The surface this nanobody covers on small ribosomal subunit protein uS8, from Mycolicibacterium smegmatis, has a mixed character. Leucines and a tryptophan form a hydrophobic patch bordered by arginines, while neighbouring loops offer glutamates and exposed backbone.

Target sequence: TMTDPIADFLTRLRNANSAYHDEVTLPHSKLKANIAEILKREGYISDYRTEDARVGKSLVVQLKYGPSRERSIAGLRRVSKPGLRVYAKSTNLPRVLGGLGVAIISTSSGLLTDRQAARQGVGGEVLAYVW

Starting nanobody: EVQLVESGGGLVQPGGSLRLSCAASGFTFSSYIVIHWVRRAPGKGEELVARVYPGGGLTYYADSVKGRFTISADISKNTAYLQMNSLRVEDTAVYYCARIEFDPNDWDPDSIKVHWGQGTLVTVSS

Co-folded model of the target and the binder:
Amino acid sequence: TMTDPIADFLTRLRNANSAYHDEVTLPHSKLKANIAEILKREGYISDYRTEDARVGKSLVVQLKYGPSRERSIAGLRRVSKPGLRVYAKSTNLPRVLGGLGVAIISTSSGLLTDRQAARQGVGGEVLAYVW
Amino acid sequence: EVQLVESGGGLVQPGGSLRLSCAASGFTFSSYIVIHWVRRAPGKGEELVARVYPGGGLTYYADSVKGRFTISADISKNTAYLQMNSLRVEDTAVYYCARIEFDPNDWDPDSIKVHWGQGTLVTVSS
């Protein structure tokens, strides 16, 4: 069993993005799909979908590039890890690049961006930064 | 010195249009520059409105403005624009442009420089 599925997901995204791949396919989970939804809504990927696989389901993420090979994702960082969790209070949520990037926060209300968490007055586990 | 100067704000009725400009100096638009429009309404936090990558072909819009606002960049004039159509009262805010410059070989967010303009006020009311 994989020790940190989120770190694996982010690593696969980073590698595919650097190689200018159109898509990346990996084992599905609800958590990964929720992360993909934030990435889509924040403009870092073009789309994602769930497909049946021989065993279980796959998550397919469609990466987003411009006509001059601009990458929508400039960077990805795993923050909270098994064995060294990182949390933030609603009053001290992280800001990525002064607010131009996003932090993905796991809260009692589900996965939220730092801005969404601030608006709802909730804190939680800081899963990743994206910029 | 890097400067971003916003203009084009003002008072407009609901349903109207405005075009904001973000004139850049001290740098030129390049493949490593991303321009953002961010707005701040009284009593509310910052909201990322739109971003445009070099060349203008890759853009992003927040759901709250998608279909109504268009972001663009004119490299020859070193200026980014935000065309705002079908304005609503809730679009009332101070609009800022900001730029990010990053090195594709350096993934450290602490090494990325962010510059902000001074803002331009947009008021949408009857």
């Amino acid at each position: 069993t994989m020790t940190d599925p989120i770190a694996d997901f982010l690593t696969r995204l980073r590698n595919a993005n650097s190689a200018y791949h159109d898509e990346v396919t990996l084992p599905h989970s609800k958590l990964k799909a929720n992360i993909a939804e934030i990435l889509k809504r924040e403009g870092y990927i073009s789309d994602y979908r769930t497909e049946d696989a021989r065993v279980g389901k796959s998550l397919v993420v469609q990466l987003k590039y411009g006509p001059s090979r601009e990458r929508s994702i400039a960077g990805l960082r795993r923050v909270s890890k098994p064995g060294l969790r990182v949390y933030a209070k609603s009053t001290n949520l992280p800001r990525v690049l002064g607010g131009l990037g996003v932090a993905i926060i796991s809260t009692s209300s589900g996965l939220l961006t730092d801005r969404q968490a601030a608006r709802q007055g909730v804190g939680g586990e800081v899963l990743a930064y994206v910029w | 010195e890097v400067q971003l100067v916003e203009s084009g704000g003002g008072l407009v009725q609901p349903g109207g249009s405005l075009r904001l400009s973000c004139a850049a100096s001290g740098f030129t638009f390049s493949s490593y520059i991303v321009i953002h429009w961010v707005r701040r309404a009284p009593g509310k936090g910052e909201e990322l409105v739109a971003r445009v990558y070099p060349g203008g072909g890759l853009t992003y819009y927040a759901d709250s403005v998608k279909g109504r606002f268009t972001i663009s960049a004119d490299i020859s004039k070193n200026t980014a624009y935000l065309q705002m159509n079908s304005l609503r009262v809730e679009d009332t805010a101070v609009y800022y442009c900001a730029r990010i410059e990053f090195d594709p070989n350096d993934w450290d967010p602490d090494s990325i420089k962010v510059h902000w303009g001074q803002g331009t006020l947009v008021t949408v009311s009857s």

Every structure and every change in binding described here is computed, not measured. Residues are numbered sequentially along each chain, without an antibody scheme.

At the outset, the binder's CDR2 loop lies against the target's loops around Glu42 and Glu70, and CDR3 reaches across target Arg77, Leu97, Leu100 and Trp131. Each variant is made from, and compared with, the working design, meaning the best so far.

## Acids in CDR3

Would the variant with Phe102Asp and Pro109Glu bind less well than the starting design? Yes, less well, by prediction. Phe102 rests against target Ala74, which the aspartate hardly reaches. Glu109 keeps proline's contacts with target Arg77 and Trp131 and forms a salt bridge to that arginine, but binder Asp108 loses its own. The variant may simply swap bridges while giving up packing, though neither edit is isolated. Both are dropped.

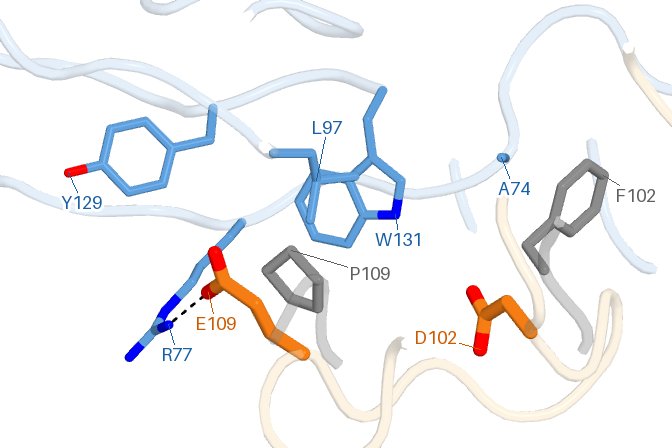
Pro109Glu and Phe102Asp, with old side chains gray, new ones orange, and target residues including Ala74, Arg77 and Trp131 blue. Each close-up shows one of several predicted models, with close polar atoms joined by dashes; the text counts only contacts that most of the models share.

## Positions 53 and 98

Is Tyr53Asn with Ala98Trp affinity-enhancing, affinity-reducing or neutral? Strongly affinity-reducing, as computed. In CDR2, Tyr53 lies against target Glu70 and Ser72 and hydrogen-bonds to the latter's backbone; in CDR3, Ala98 touches target Leu100. The variant cannot be placed reliably, so lost aromatic packing and crowding by tryptophan remain guesses. The starting design stays.

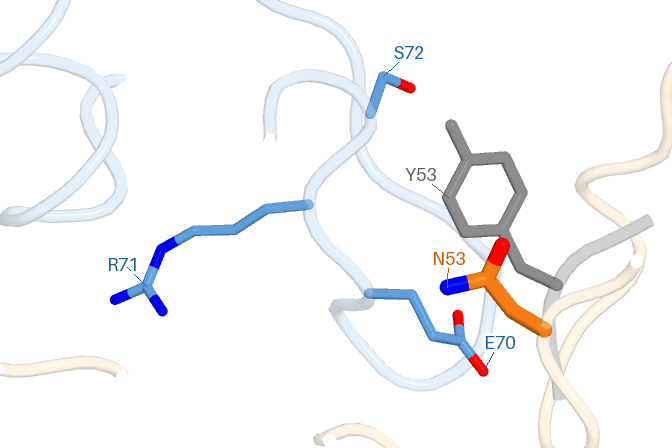
Tyr53Asn beside target Glu70, Arg71 and Ser72.

## Serine at 114

Does Val114Ser damage binding? It does; predicted binding suffers. This CDR3 valine nestles against target Leu97 and Leu100, whereas serine only grazes them. A small hydroxyl group is probably a poor cover for leucines, and a new salt bridge from binder Glu47 to target Arg115 apparently cannot compensate. Valine stays.

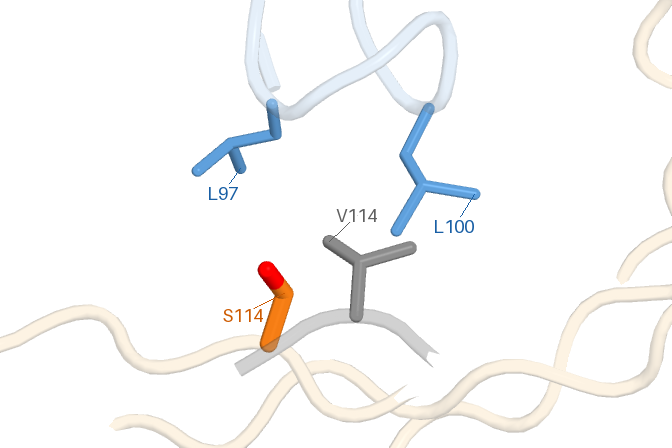
Val114Ser beside target Leu97 and Leu100.

## Threonine at 53

Would the Tyr53Thr variant bind less well than the working design? Yes, it is predicted to bind far less well. No dependable pose emerges to show what threonine touches. Since this edit stands alone, we can infer that tyrosine's hold on target Glu70 and Ser72 helps seat this version of CDR2. The edit is set aside.

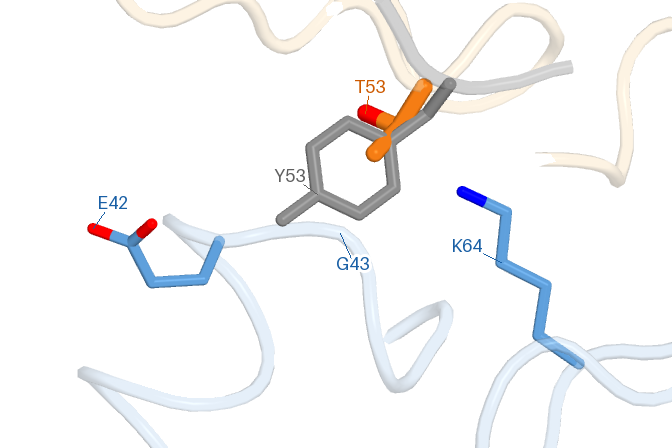
Tyr53Thr, with the old binder laid onto the new pose and target Glu42, Gly43 and Lys64 drawn.

## Positions 109 and 112

How should we categorise Pro109Ile with Ile112Val? As affinity-enhancing, in the prediction. Ile109 retains proline's contacts with target Arg77 and Trp131 and adds target Leu97. Val112, although shorter than isoleucine, still meets target Leu97 and Trp131. The CDR3 pair plausibly fits the hydrophobic patch more closely, but the credit cannot be divided. Both edits enter the working design.

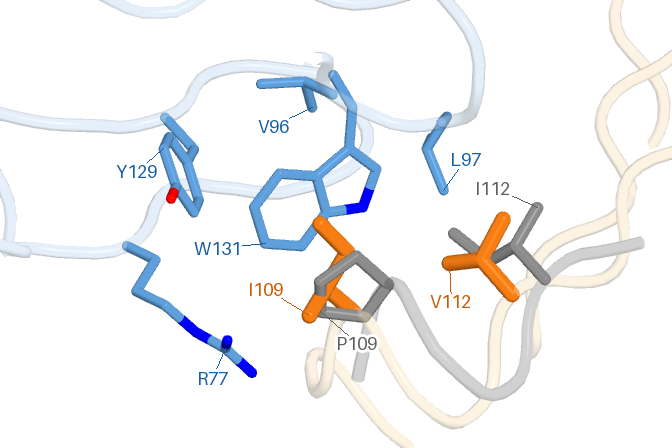
Pro109Ile and Ile112Val with target Arg77, Leu97 and Trp131.

## Charge reversal at 113

Does Lys113Glu harm binding? It doesn't; modelled binding is about the same. Neither side chain makes lasting contact with the target, which probably explains why this CDR3 position tolerates either charge. The working design keeps lysine.

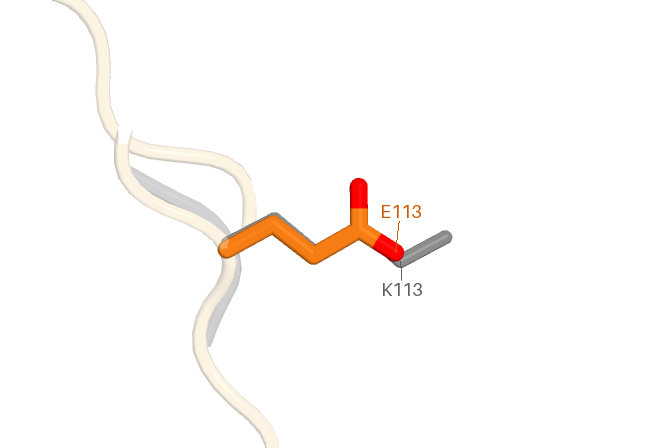
Lys113Glu, with no target residue near enough to draw.

## Positions 53 and 102

Would Tyr53Gly with Phe102Tyr weaken binding? Yes, weaker binding is predicted. Glycine gives up tyrosine's contacts with target Ser72 and scarcely brushes target Glu70. Tyr102 exchanges packing against target Ala74 for a hydrogen bond to target Arg71, and binder Glu46 loses its salt bridge to target Arg95. The missing ring at 53 is a reasonable suspect, although the edits come together. Neither is kept from this variant.

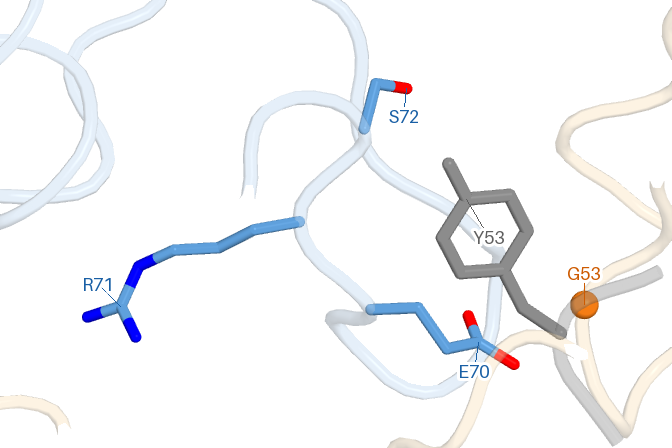
Tyr53Gly beside target Glu70, Arg71 and Ser72.

## Hydroxyls in CDR2

Does Tyr53Thr with Gly55Ser enhance affinity, reduce it or leave it alone? It slightly enhances predicted affinity. Thr53 still touches target Glu70 but lets go of target Ser72. Ser55 hydrogen-bonds to that glutamate, which glycine hardly reached, and binder Tyr60 gains a hydrogen bond to target Glu42.

Recall how poorly threonine fares alone. A hydroxyl suits a carboxylate, so serine may supply an alternative anchor, though CDR3 has also changed since that variant. Both edits are carried forward.

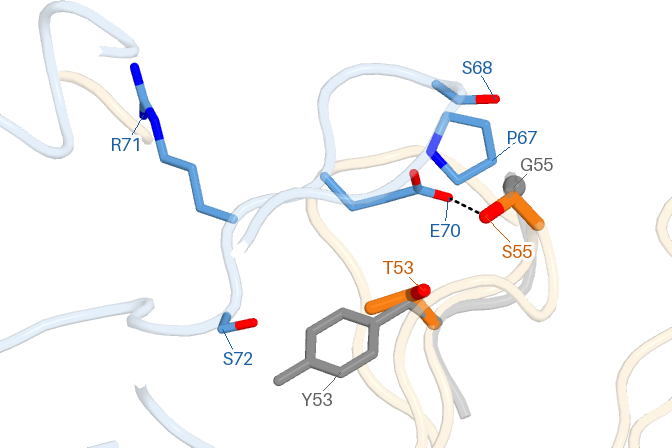
Tyr53Thr and Gly55Ser with target Pro67, Glu70 and Ser72.

## Methionine at 51

Does Arg51Met damage binding? It does; computed binding suffers greatly. This CDR2 arginine donates a hydrogen bond to the backbone of target Glu42 and leans on target Tyr44. Methionine has no side-chain donor and finds no stable partner, suggesting that a long flexible chain is insufficient without arginine's polar tip. Arginine stays.

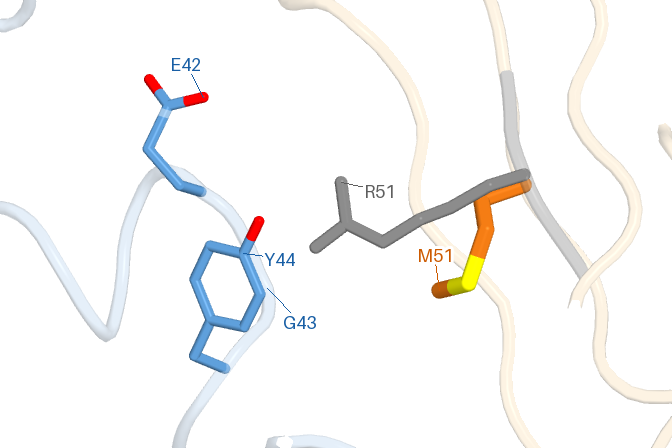
Arg51Met beside target Glu42, Gly43 and Tyr44.

## Positions 108 and 114

Would the variant with Asp108Trp and Val114Ile bind less well? Yes, far less well, according to the prediction. Asp108 forms a salt bridge with target Arg77, which tryptophan merely skims. Ile114 reaches target Leu97 and Leu100, where valine now meets only the first. The lost charge pair seems the likelier cause, but the variant does not separate these CDR3 edits. Both are discarded.

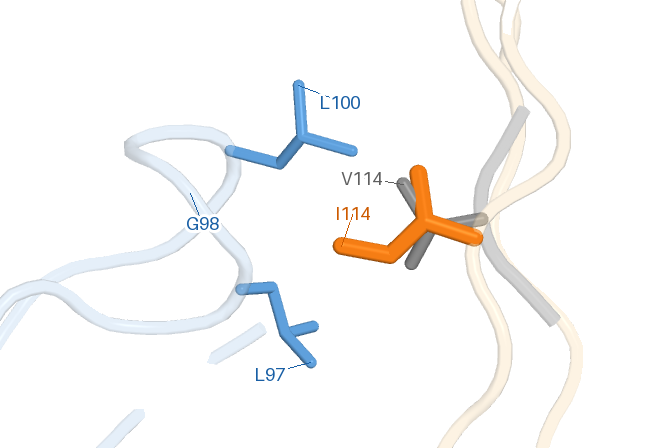
Val114Ile beside target Leu97, Gly98 and Leu100.

## Positions 57 and 100

Which category fits Gly57Trp with Ile100Met? Roughly affinity-neutral, as modelled. Where glycine only grazes target Pro67, Trp57 in CDR2 spreads over target Lys64 through Pro67, Glu70 and Ser72. However, binder Leu58 loses target Lys64, Tyr65 and Gly66. In CDR3, Met100 keeps target Leu97 while trading Leu100 for Trp131. Much of the new packing seems to replace old packing, and the working design is unchanged.

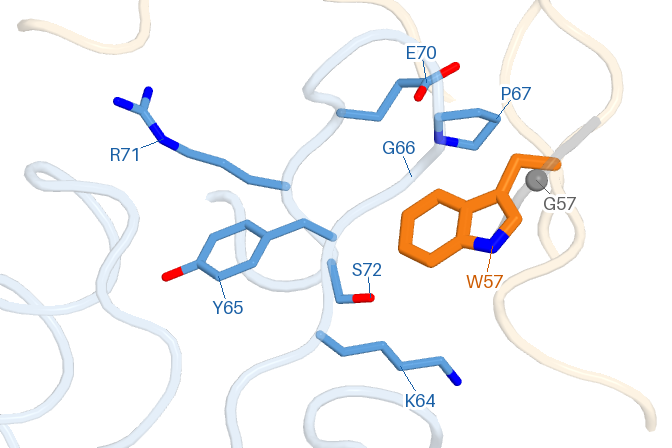
Gly57Trp with target Lys64, Tyr65, Gly66, Pro67 and Glu70.

## Tyrosine at 107

Does Trp107Tyr hurt binding? It doesn't; predicted binding holds about steady. Either CDR3 ring lies against target Arg14, Ala74 and Gly75. Tyrosine adds hydrogen bonds to target Asn17 and Ser18, while binder Tyr60 loses its bond to target Glu42. The new bonds may bring little because their partners must first give up water. Tryptophan remains.

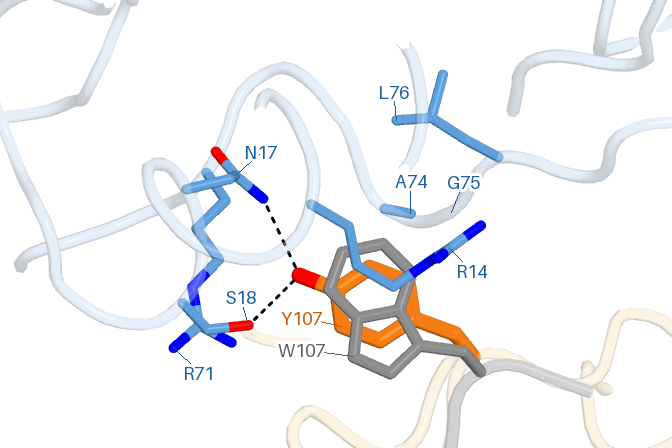
Trp107Tyr with target Arg14, Asn17, Ser18, Ala74 and Gly75.

## Tyrosine at 102

Would Phe102Tyr on its own bind less well than the working design? No, it is expected to bind better. The ring sits on target Ala74 as before, and the added hydroxyl shows no target partner. Nearby in CDR3, Pro104 gains a backbone hydrogen bond to target Arg71, and Trp107 leaves target Ala74. The loop may settle differently, though the contacts do not fully explain the gain. The edit joins the working design.

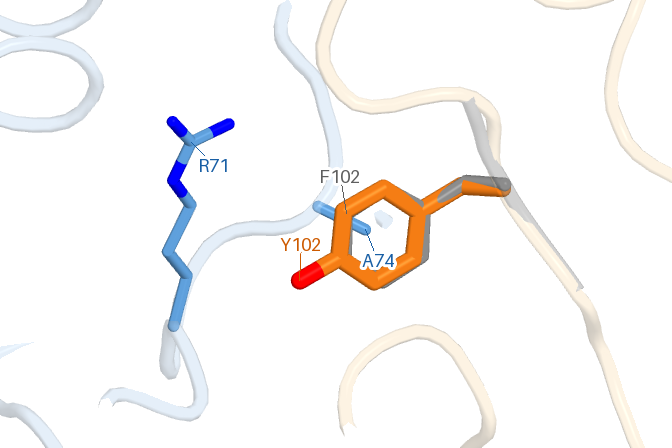
Phe102Tyr beside target Arg71 and Ala74.

## Positions 31 and 109

Is Ser31Asn with Ile109Tyr affinity-enhancing, affinity-reducing or neutral? About neutral, by computation. In CDR1, Asn31 bonds to the backbone of target Ser68 and meets target Glu70, both barely within serine's reach. Tyr109 keeps target Leu97 and Trp131, adds target Arg77, Val96 and Tyr129, and hydrogen-bonds to that leucine's backbone. Losses may offset this: binder Glu47 gives up its salt bridge to target Arg115, and binder Pro104 its bond to target Arg71. Neither edit is adopted.

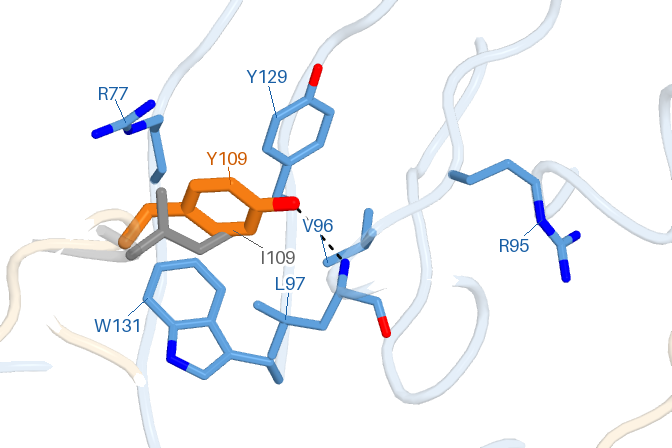
Ile109Tyr with target Arg77, Val96, Leu97, Tyr129 and Trp131.

## What uS8 wants from a binder

The best design overall carries Tyr53Thr, Gly55Ser, Phe102Tyr, Pro109Ile and Ile112Val. It is predicted to bind far better than the start, with a confidently modelled interface.

Final sequence: EVQLVESGGGLVQPGGSLRLSCAASGFTFSSYIVIHWVRRAPGKGEELVARVTPSGGLTYYADSVKGRFTISADISKNTAYLQMNSLRVEDTAVYYCARIEYDPNDWDIDSVKVHWGQGTLVTVSS

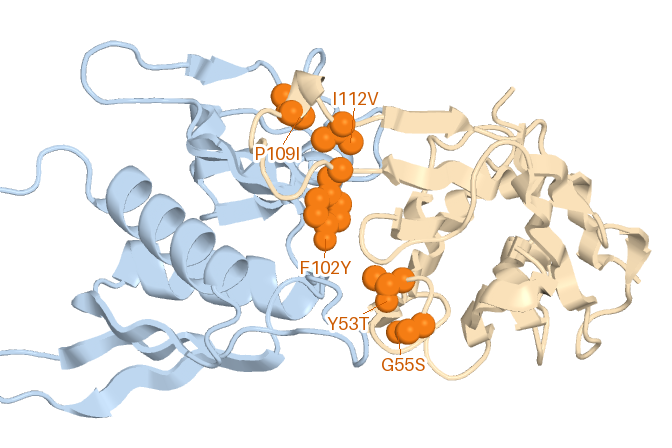
The whole final complex, with the target pale blue, the binder pale orange and side chains that differ from the start as orange spheres.

Over the target's Leu97, Leu100 and Trp131, the predictions favor hydrophobic side chains at binder positions 100, 109, 112 and 114. Around that patch they favor complementary charges: binder Asp108, Glu46 and Glu47 pair with target Arg77, Arg95 and Arg115, respectively. They also favor arginine at binder position 51, tyrosine at 102 and either tested aromatic at 107. Facing target Glu70, the binder does well with Tyr53, and slightly better with Thr53 accompanied by Ser55.

The same predictions argue against methionine at 51, serine at 114 and shrinking Tyr53 alone. With less certainty, because the edits come in pairs, they discourage replacing Asp108 or putting acids at 102 and 109. Larger side chains that gain contacts while others are lost bring no clear predicted benefit.